Mutating a nanobody against an archaeal nuclease domain

The target was the Phage-Barnase-EndoU-ColicinE5/D-RelE like nuclease 3 domain-containing protein from Archaea.

Target sequence: MDIVFEINDRRGKKIFLTNKQEKHIITRHSDVKLENVRETIIDPLIIKKDKLDDDLNYYYKYDKIKKEYLLVVVKYLNGKGFILTSFYIKNIRK

Starting nanobody binder, numbered sequentially along the chain: QVQLVESGGGLVQAEGSLRLSCLVSGDTLNVEIMGWYRQAPGKQREFVARITFGDYISYADSVRGRFTISKDNSKKTLYLQMGSLQPEDTAVYYCRLLADRFYWGQGTQVTVSS

This is the structural model for those sequences.
Amino acid sequence: MDIVFEINDRRGKKIFLTNKQEKHIITRHSDVKLENVRETIIDPLIIKKDKLDDDLNYYYKYDKIKKEYLLVVVKYLNGKGFILTSFYIKNIRK
Amino acid sequence: QVQLVESGGGLVQAEGSLRLSCLVSGDTLNVEIMGWYRQAPGKQREFVARITFGDYISYADSVRGRFTISKDNSKKTLYLQMGSLQPEDTAVYYCRLLADRFYWGQGTQVTVSS
Repeated sequence: MDIVFEINDRRGKKIFLTNKQEKHIITRHSDVKLENVRETIIDPLIIKKDKLDDDLNYYYKYDKIKKEYLLVVVKYLNGKGFILTSFYIKNIRK
Repeated sequence: QVQLVESGGGLVQAEGSLRLSCLVSGDTLNVEIMGWYRQAPGKQREFVARITFGDYISYADSVRGRFTISKDNSKKTLYLQMGSLQPEDTAVYYCRLLADRFYWGQGTQVTVSS
């Protein structure tokens, strides 16, 4: 599994983006830039945890030009995070 | 906007197999994450398996190696192949989609007899 980048979250846990997931994001969500994905992990507006305890975390950062939030979905497993997808949405999920 | 209908539940003997289906209808352009969850009597709903549009798959530890999640985009269907079933797998199984919001199906009952 090839890693495109690795970054520490706010707690110091390593978060990885794989080549496979980069390809998915770029192909399906062509307006998403990897620089903005990285910035959303480093400096999120808010992080929401999935209520069903499956280690999904939802990172949000507002984009003033698009007037939308970049959502980055991270799965944590064994102290590491893996980016599952990223796309723009109009509202933060409850 | 998006509707989910589960099917394939029923009564099965321990060590048996079942295949659940979740038919997705409506506007599916933004569906990114699909998953199966279950709720046993008197317990909280729990995660079972998840697949992303990009085919990243995750399982709960309790089902790893026994259950297989898959999807068929042309049929707009999410599947859960359940093998080596045990009485502890008895629950209502729900599919869930993440798109602009979470969408849930109504659930399908799986009962595993000893």

All binding outcomes here are predictions drawn from modeled complexes of target and binder, and neither structures nor outcomes were measured.

The predicted verdict on E32V, in the binder's CDR1, was much worse binding than the starting design. The binder's Glu32 had hydrogen-bonded to target His24, His29 and Thr85, formed a salt bridge with Arg28 and rested against Phe87. Valine is short and nonpolar, so it could supply none of those polar bonds. The variant could not be placed reliably on the target and was dropped.

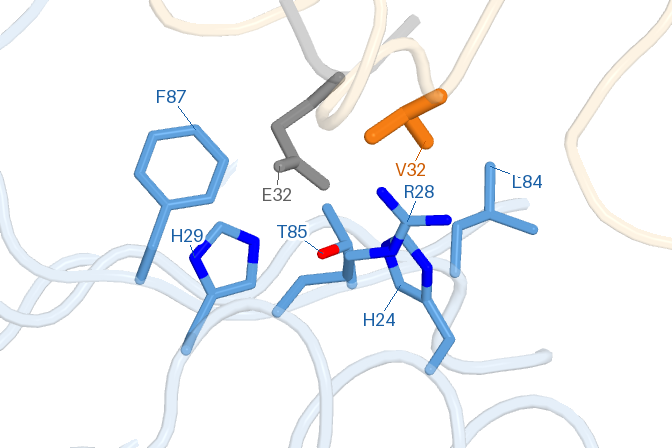
E32V near target His24, Arg28, His29 and Thr85, with the old side chain gray, the new one orange and target residues blue. In every panel, a dashed line is a polar contact in that particular model; the text goes by what most predictions agree on, which may be fewer bonds.

Within the binder's CDR3, the R96H mutation decreased predicted affinity. Arg96 had formed a salt bridge with Asp50 in a target loop. Histidine is shorter and usually neutral, so it probably could not sustain that pairing, although the modeled pose was too uncertain to tell. Arginine stayed.

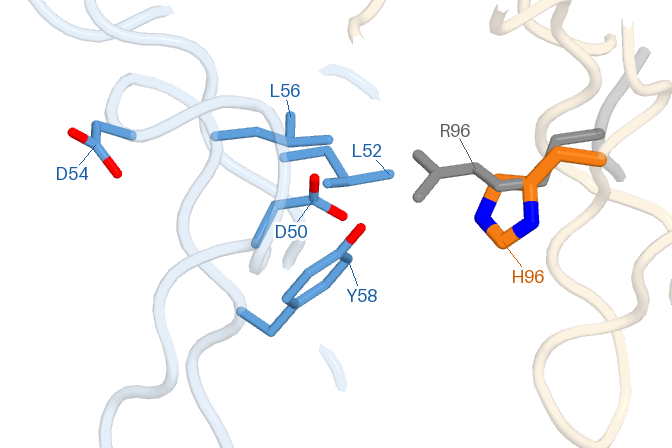
R96H with target Asp50, Leu52, Leu56 and Tyr58.

Once I33Y was made in CDR1, the modeled interaction was severely undermined. The binder's Ile33 had nestled against Val73 on a target strand, a match of two compact hydrophobic groups. Tyrosine may have been too bulky, but no dependable pose emerged to confirm this, and the mutation was discarded.

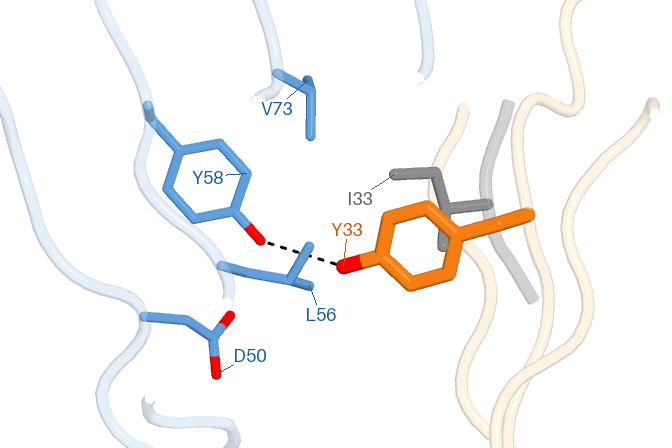
I33Y with target Leu56, Tyr58 and Val73.

G54S, in CDR2, strengthened predicted binding. The binder's Gly54 had only grazed Lys20, Gln21 and His24 on a target helix. Serine hydrogen-bonded to Gln21 and leaned on His24, and a backbone hydrogen bond linked it to Lys20. A small hydroxyl side chain apparently filled unused space beside polar partners. This variant became the best design so far.

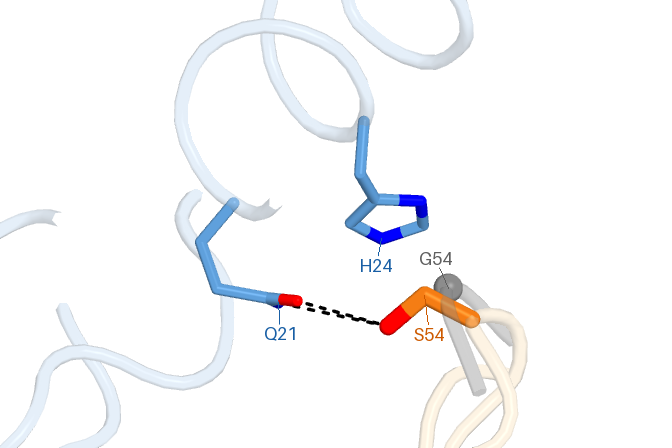
G54S with target Gln21 and His24.

A variant carrying R50S in CDR2 roughly matched the best design so far in predicted binding. The binder's Arg50 had paired with target Asp53 and touched Leu56, but also sat near the positively charged Lys75. Serine made no lasting contact, and binder Ser58 lost its hydrogen bond to Lys75. Relief from charge repulsion may have offset these losses. The mutation was not kept.

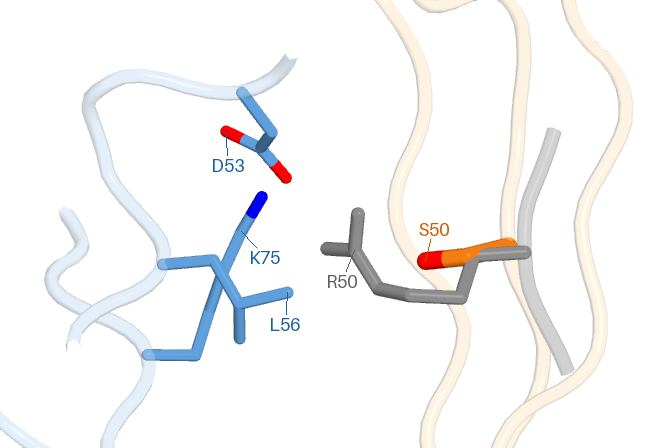
R50S with target Asp53, Leu56 and Lys75.

The binder was altered by R50W, and its computed grip loosened greatly. Tryptophan lay against target Lys75 and Leu84 instead of reaching Asp53 and Leu56. Binder Phe47 lost contact with target Asp53, and binder Ser58 lost its bond to Lys75. Since serine had been tolerated without the salt bridge, the large ring probably did harm by crowding its neighbors. Arg50 remained.

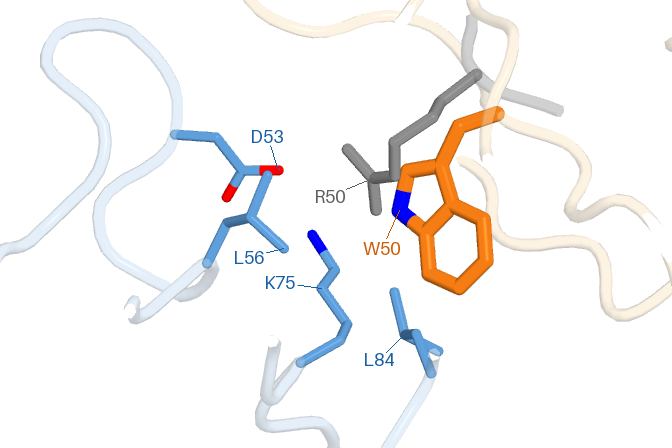
R50W with target Asp53, Leu56, Lys75 and Leu84.

For D100Q, in CDR3, the predicted verdict was essentially steady binding. The binder's Asp100 had only brushed target Arg93, whereas glutamine hydrogen-bonded to the target backbone at Tyr88 and Lys90 and touched Ile89. These contacts brought no clear benefit, perhaps because they merely replaced bonds to water. The variant was set aside.

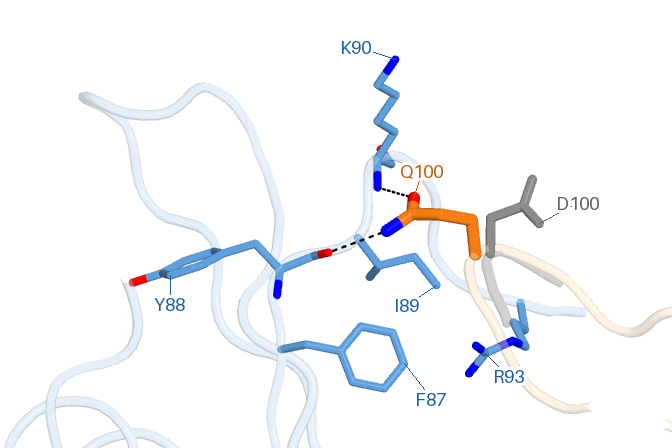
D100Q with target Tyr88, Ile89, Lys90 and Arg93.

In CDR2, the Y56D mutation greatly increased predicted affinity. The binder's Tyr56 had rested on target Lys75 and Leu84. Aspartate kept the Leu84 contact and formed a salt bridge with Lys75, which no longer sat close to binder Arg50 or bonded to binder Ser58. Giving the lysine an oppositely charged partner likely outweighed the loss of the ring. This became the best design so far, carrying G54S/Y56D.

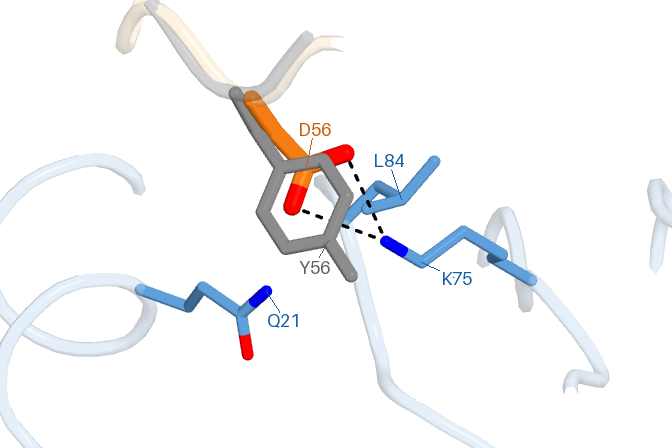
Y56D with target Gln21, Lys75 and Leu84.

With T52E made in CDR2, the modeled interaction was badly weakened. The binder's Thr52 had scarcely reached target Leu84. Glutamate pressed against Leu84 and formed its own salt bridge with Lys75, but binder Ile33, Ser54 and Asp56 lost their packing against target Val73, His24 and Leu84, respectively. The longer side chain seemingly disturbed more than its salt bridge repaid, and it was rejected.

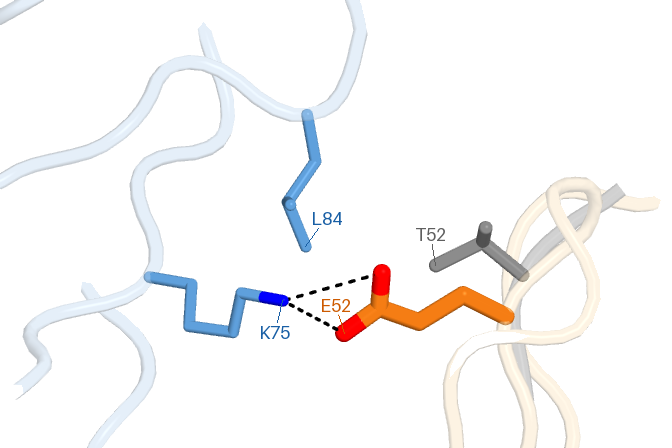
T52E with target Lys75 and Leu84.

L29E, in CDR1, left predicted binding about unchanged. Leucine and glutamate made the same backbone hydrogen bond to target Arg28, which suggests that the side chain mattered little. Elsewhere, binder Asp56 settled against target Lys75, while binder Ile33 slipped off target Val73. The best design so far stayed as it was.

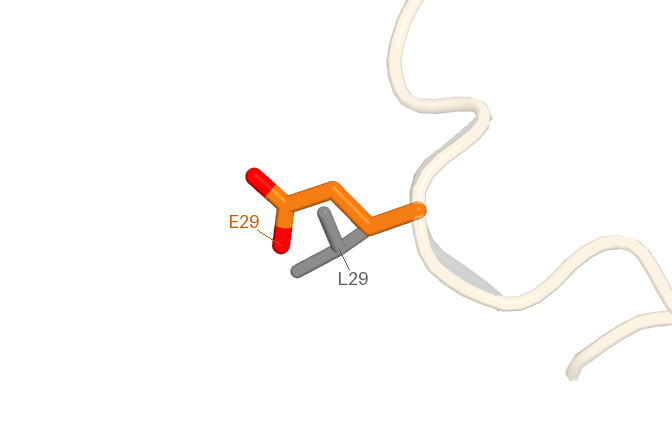
L29E, with no target residue close enough to be drawn.

A variant carrying E32Y/I33A/T52K, across CDR1 and CDR2, fell far short of the best design so far in predicted binding. It also docked differently. Binder Tyr32 abandoned the glutamate's polar network for target Gln21 and Leu84, and Ala33 met target Leu52 instead of Val73. Binder Lys52, replacing a threonine that hardly touched the target, formed salt bridges with target Asp53, Asp54 and Asp55. These evidently did not compensate for the original arrangement, though no single mutation could be blamed. None was kept.

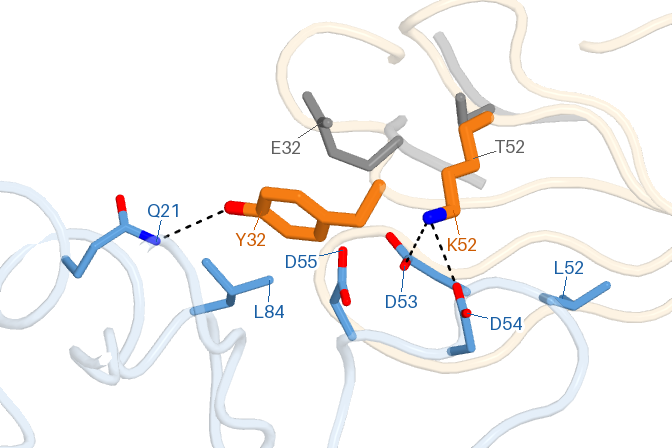
E32Y and T52K, with the old binder laid onto the new pose, near target Gln21, Asp53, Asp54, Asp55 and Leu84.

The binder's CDR2 was altered by R50K, which loosened its predicted grip. Like arginine, lysine formed a salt bridge with target Asp53 and touched Leu56, although binder Ile33 lost contact with target Val73. The contacts do not readily explain why this conservative swap hurt when serine, in an earlier background, had not. Arginine was retained.

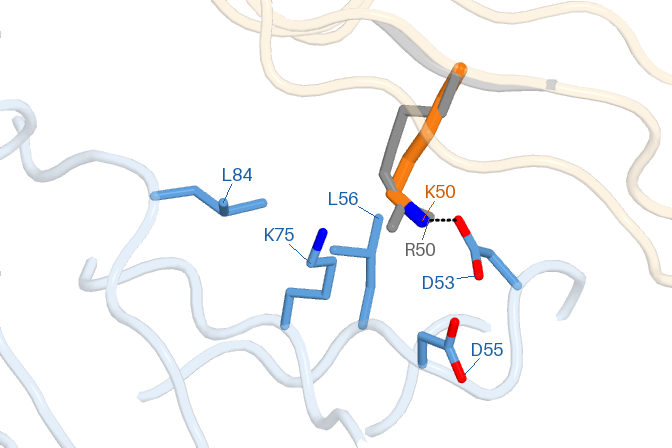
R50K with target Asp53, Asp55, Leu56 and Lys75.

The predicted verdict on F53I/D56L/A99V, in CDR2 and CDR3, was sharply worse binding. Binder Ile53 kept the phenylalanine's contact with target Arg28 but not with His24. Binder Leu56 touched target Gln21, giving up the Lys75 salt bridge and Leu84 contact, while Val99, like alanine, stayed peripheral. Binder Ser58 regained its bond to Lys75, and binder Leu98 left target Tyr58. Removing the charge at position 56 plausibly contributed, but its share was not isolated. The variant was dropped.

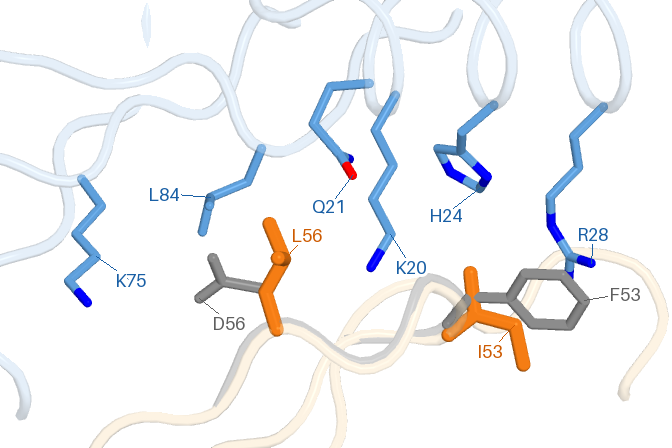
D56L and F53I with target Gln21, His24, Arg28, Lys75 and Leu84.

Spread over the binder's CDRs, N30E/R50Y/R96L greatly decreased predicted affinity and left no trustworthy pose. Binder Asn30 had only skimmed target Arg28 and His29, but binder Arg50 and Arg96 had paired with target Asp53 and Asp50. Removing both positive charges facing that acidic loop, while adding a ring at position 50, may explain the decline. All were discarded.

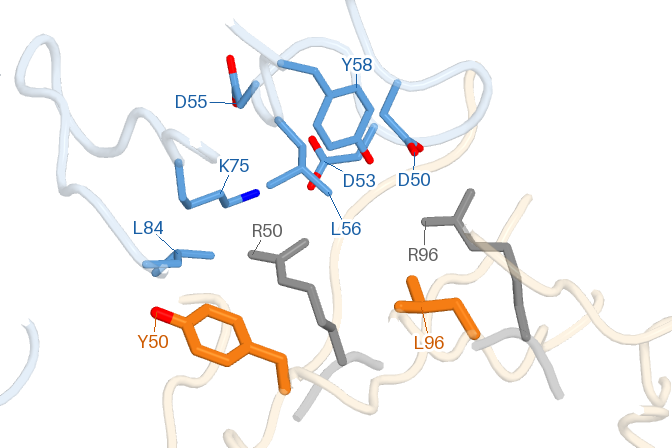
R50Y and R96L with target Asp50, Asp53, Leu56 and Lys75.

Once L98Y/D100W/R101D was made in CDR3, the predicted interaction was undermined. Binder Tyr98 traded the leucine's contact with target Tyr58 for Asp53 and Leu56, hydrogen-bonding to Asp53. Binder Trp100 lay on target Ile89, which aspartate had only grazed, and position 101 remained marginal near target Arg93. Binder Phe102 also left target Tyr58. The larger rings may have shifted the loop, but the effects could not be separated, and none was carried forward.

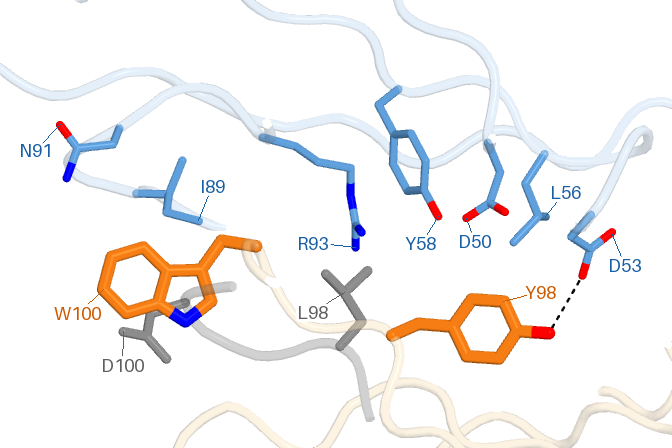
L98Y and D100W with target Asp53, Leu56, Tyr58 and Ile89.

E32Y alone, in CDR1, markedly weakened predicted binding. Tyrosine still touched target His29 and Phe87 but lost the glutamate's hydrogen bonds and its salt bridge with Arg28. Binder Val31 also lost its backbone bond to Arg28, and binder Leu98 left target Tyr58. Together with valine, this suggested that the site needed the carboxylate and that packing could not replace it. Glu32 stayed.

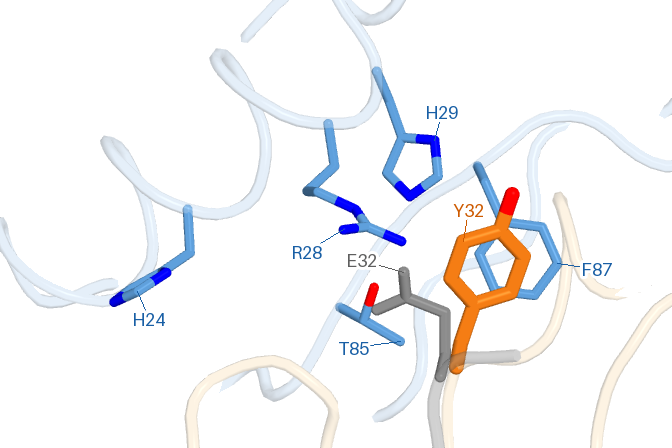
E32Y with target His24, Arg28, His29, Thr85 and Phe87.

A variant carrying L29E/S58E/F102D, across the CDRs, outperformed the best design so far in predicted binding. Binder Glu29 kept the backbone bond to target Arg28. Binder Glu58 formed a salt bridge with target Lys75, which serine had barely reached, despite lying near the like-charged target Asp55. Binder Asp102 exchanged the phenylalanine's packing on target Tyr58 for a salt bridge with Arg93. Binder Tyr37 also gained a hydrogen bond to target Asp53, and binder Arg50 a salt bridge with Asp55. Since L29E alone had been neutral, the new charge pairs probably helped, though neither S58E nor F102D was tested separately. The whole set was kept.

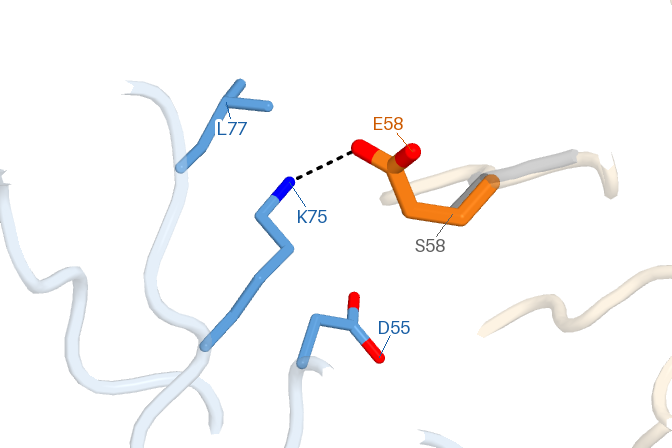
S58E with target Asp55, Lys75 and Leu77.

The best design overall carried L29E/G54S/Y56D/S58E/F102D. It was predicted to bind far better than the starting nanobody, with a confidently modeled interface.

Final binder sequence: QVQLVESGGGLVQAEGSLRLSCLVSGDTENVEIMGWYRQAPGKQREFVARITFSDDIEYADSVRGRFTISKDNSKKTLYLQMGSLQPEDTAVYYCRLLADRDYWGQGTQVTVSS

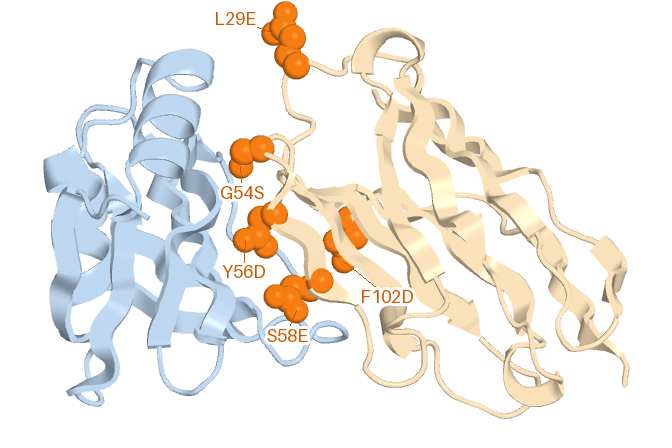
The whole final complex, with the target pale blue, the binder pale orange and side chains that differ from the start as orange spheres.

For this target, the predictions favored charges matched to each local patch. The binder's Glu32 served the polar site formed by target His24, Arg28, His29 and Thr85, and binder Asp56 gave target Lys75 an acidic partner. Binder Glu58 and Asp102, facing target Lys75 and Arg93, were favored as part of a group. Opposite the target's acidic loop, arginine was preferred at binder position 96 and suited position 50, where serine was also tolerated.

Around these charges, the predictions favored a small hydrogen-bonding serine at binder position 54 and a compact hydrophobic isoleucine at 33. Binder Phe53 against the target helix, and framework Tyr37, Phe47 and Trp104 against target Leu52 and Asp53, completed the main packing. Binder positions 29 and 100 tolerated the single substitutions tried. The predictions argued against removing the acid at 32, placing large rings at 33 or 50, swapping Arg50 for lysine, or putting a long charged side chain at 52, where a new salt bridge came at the expense of existing contacts.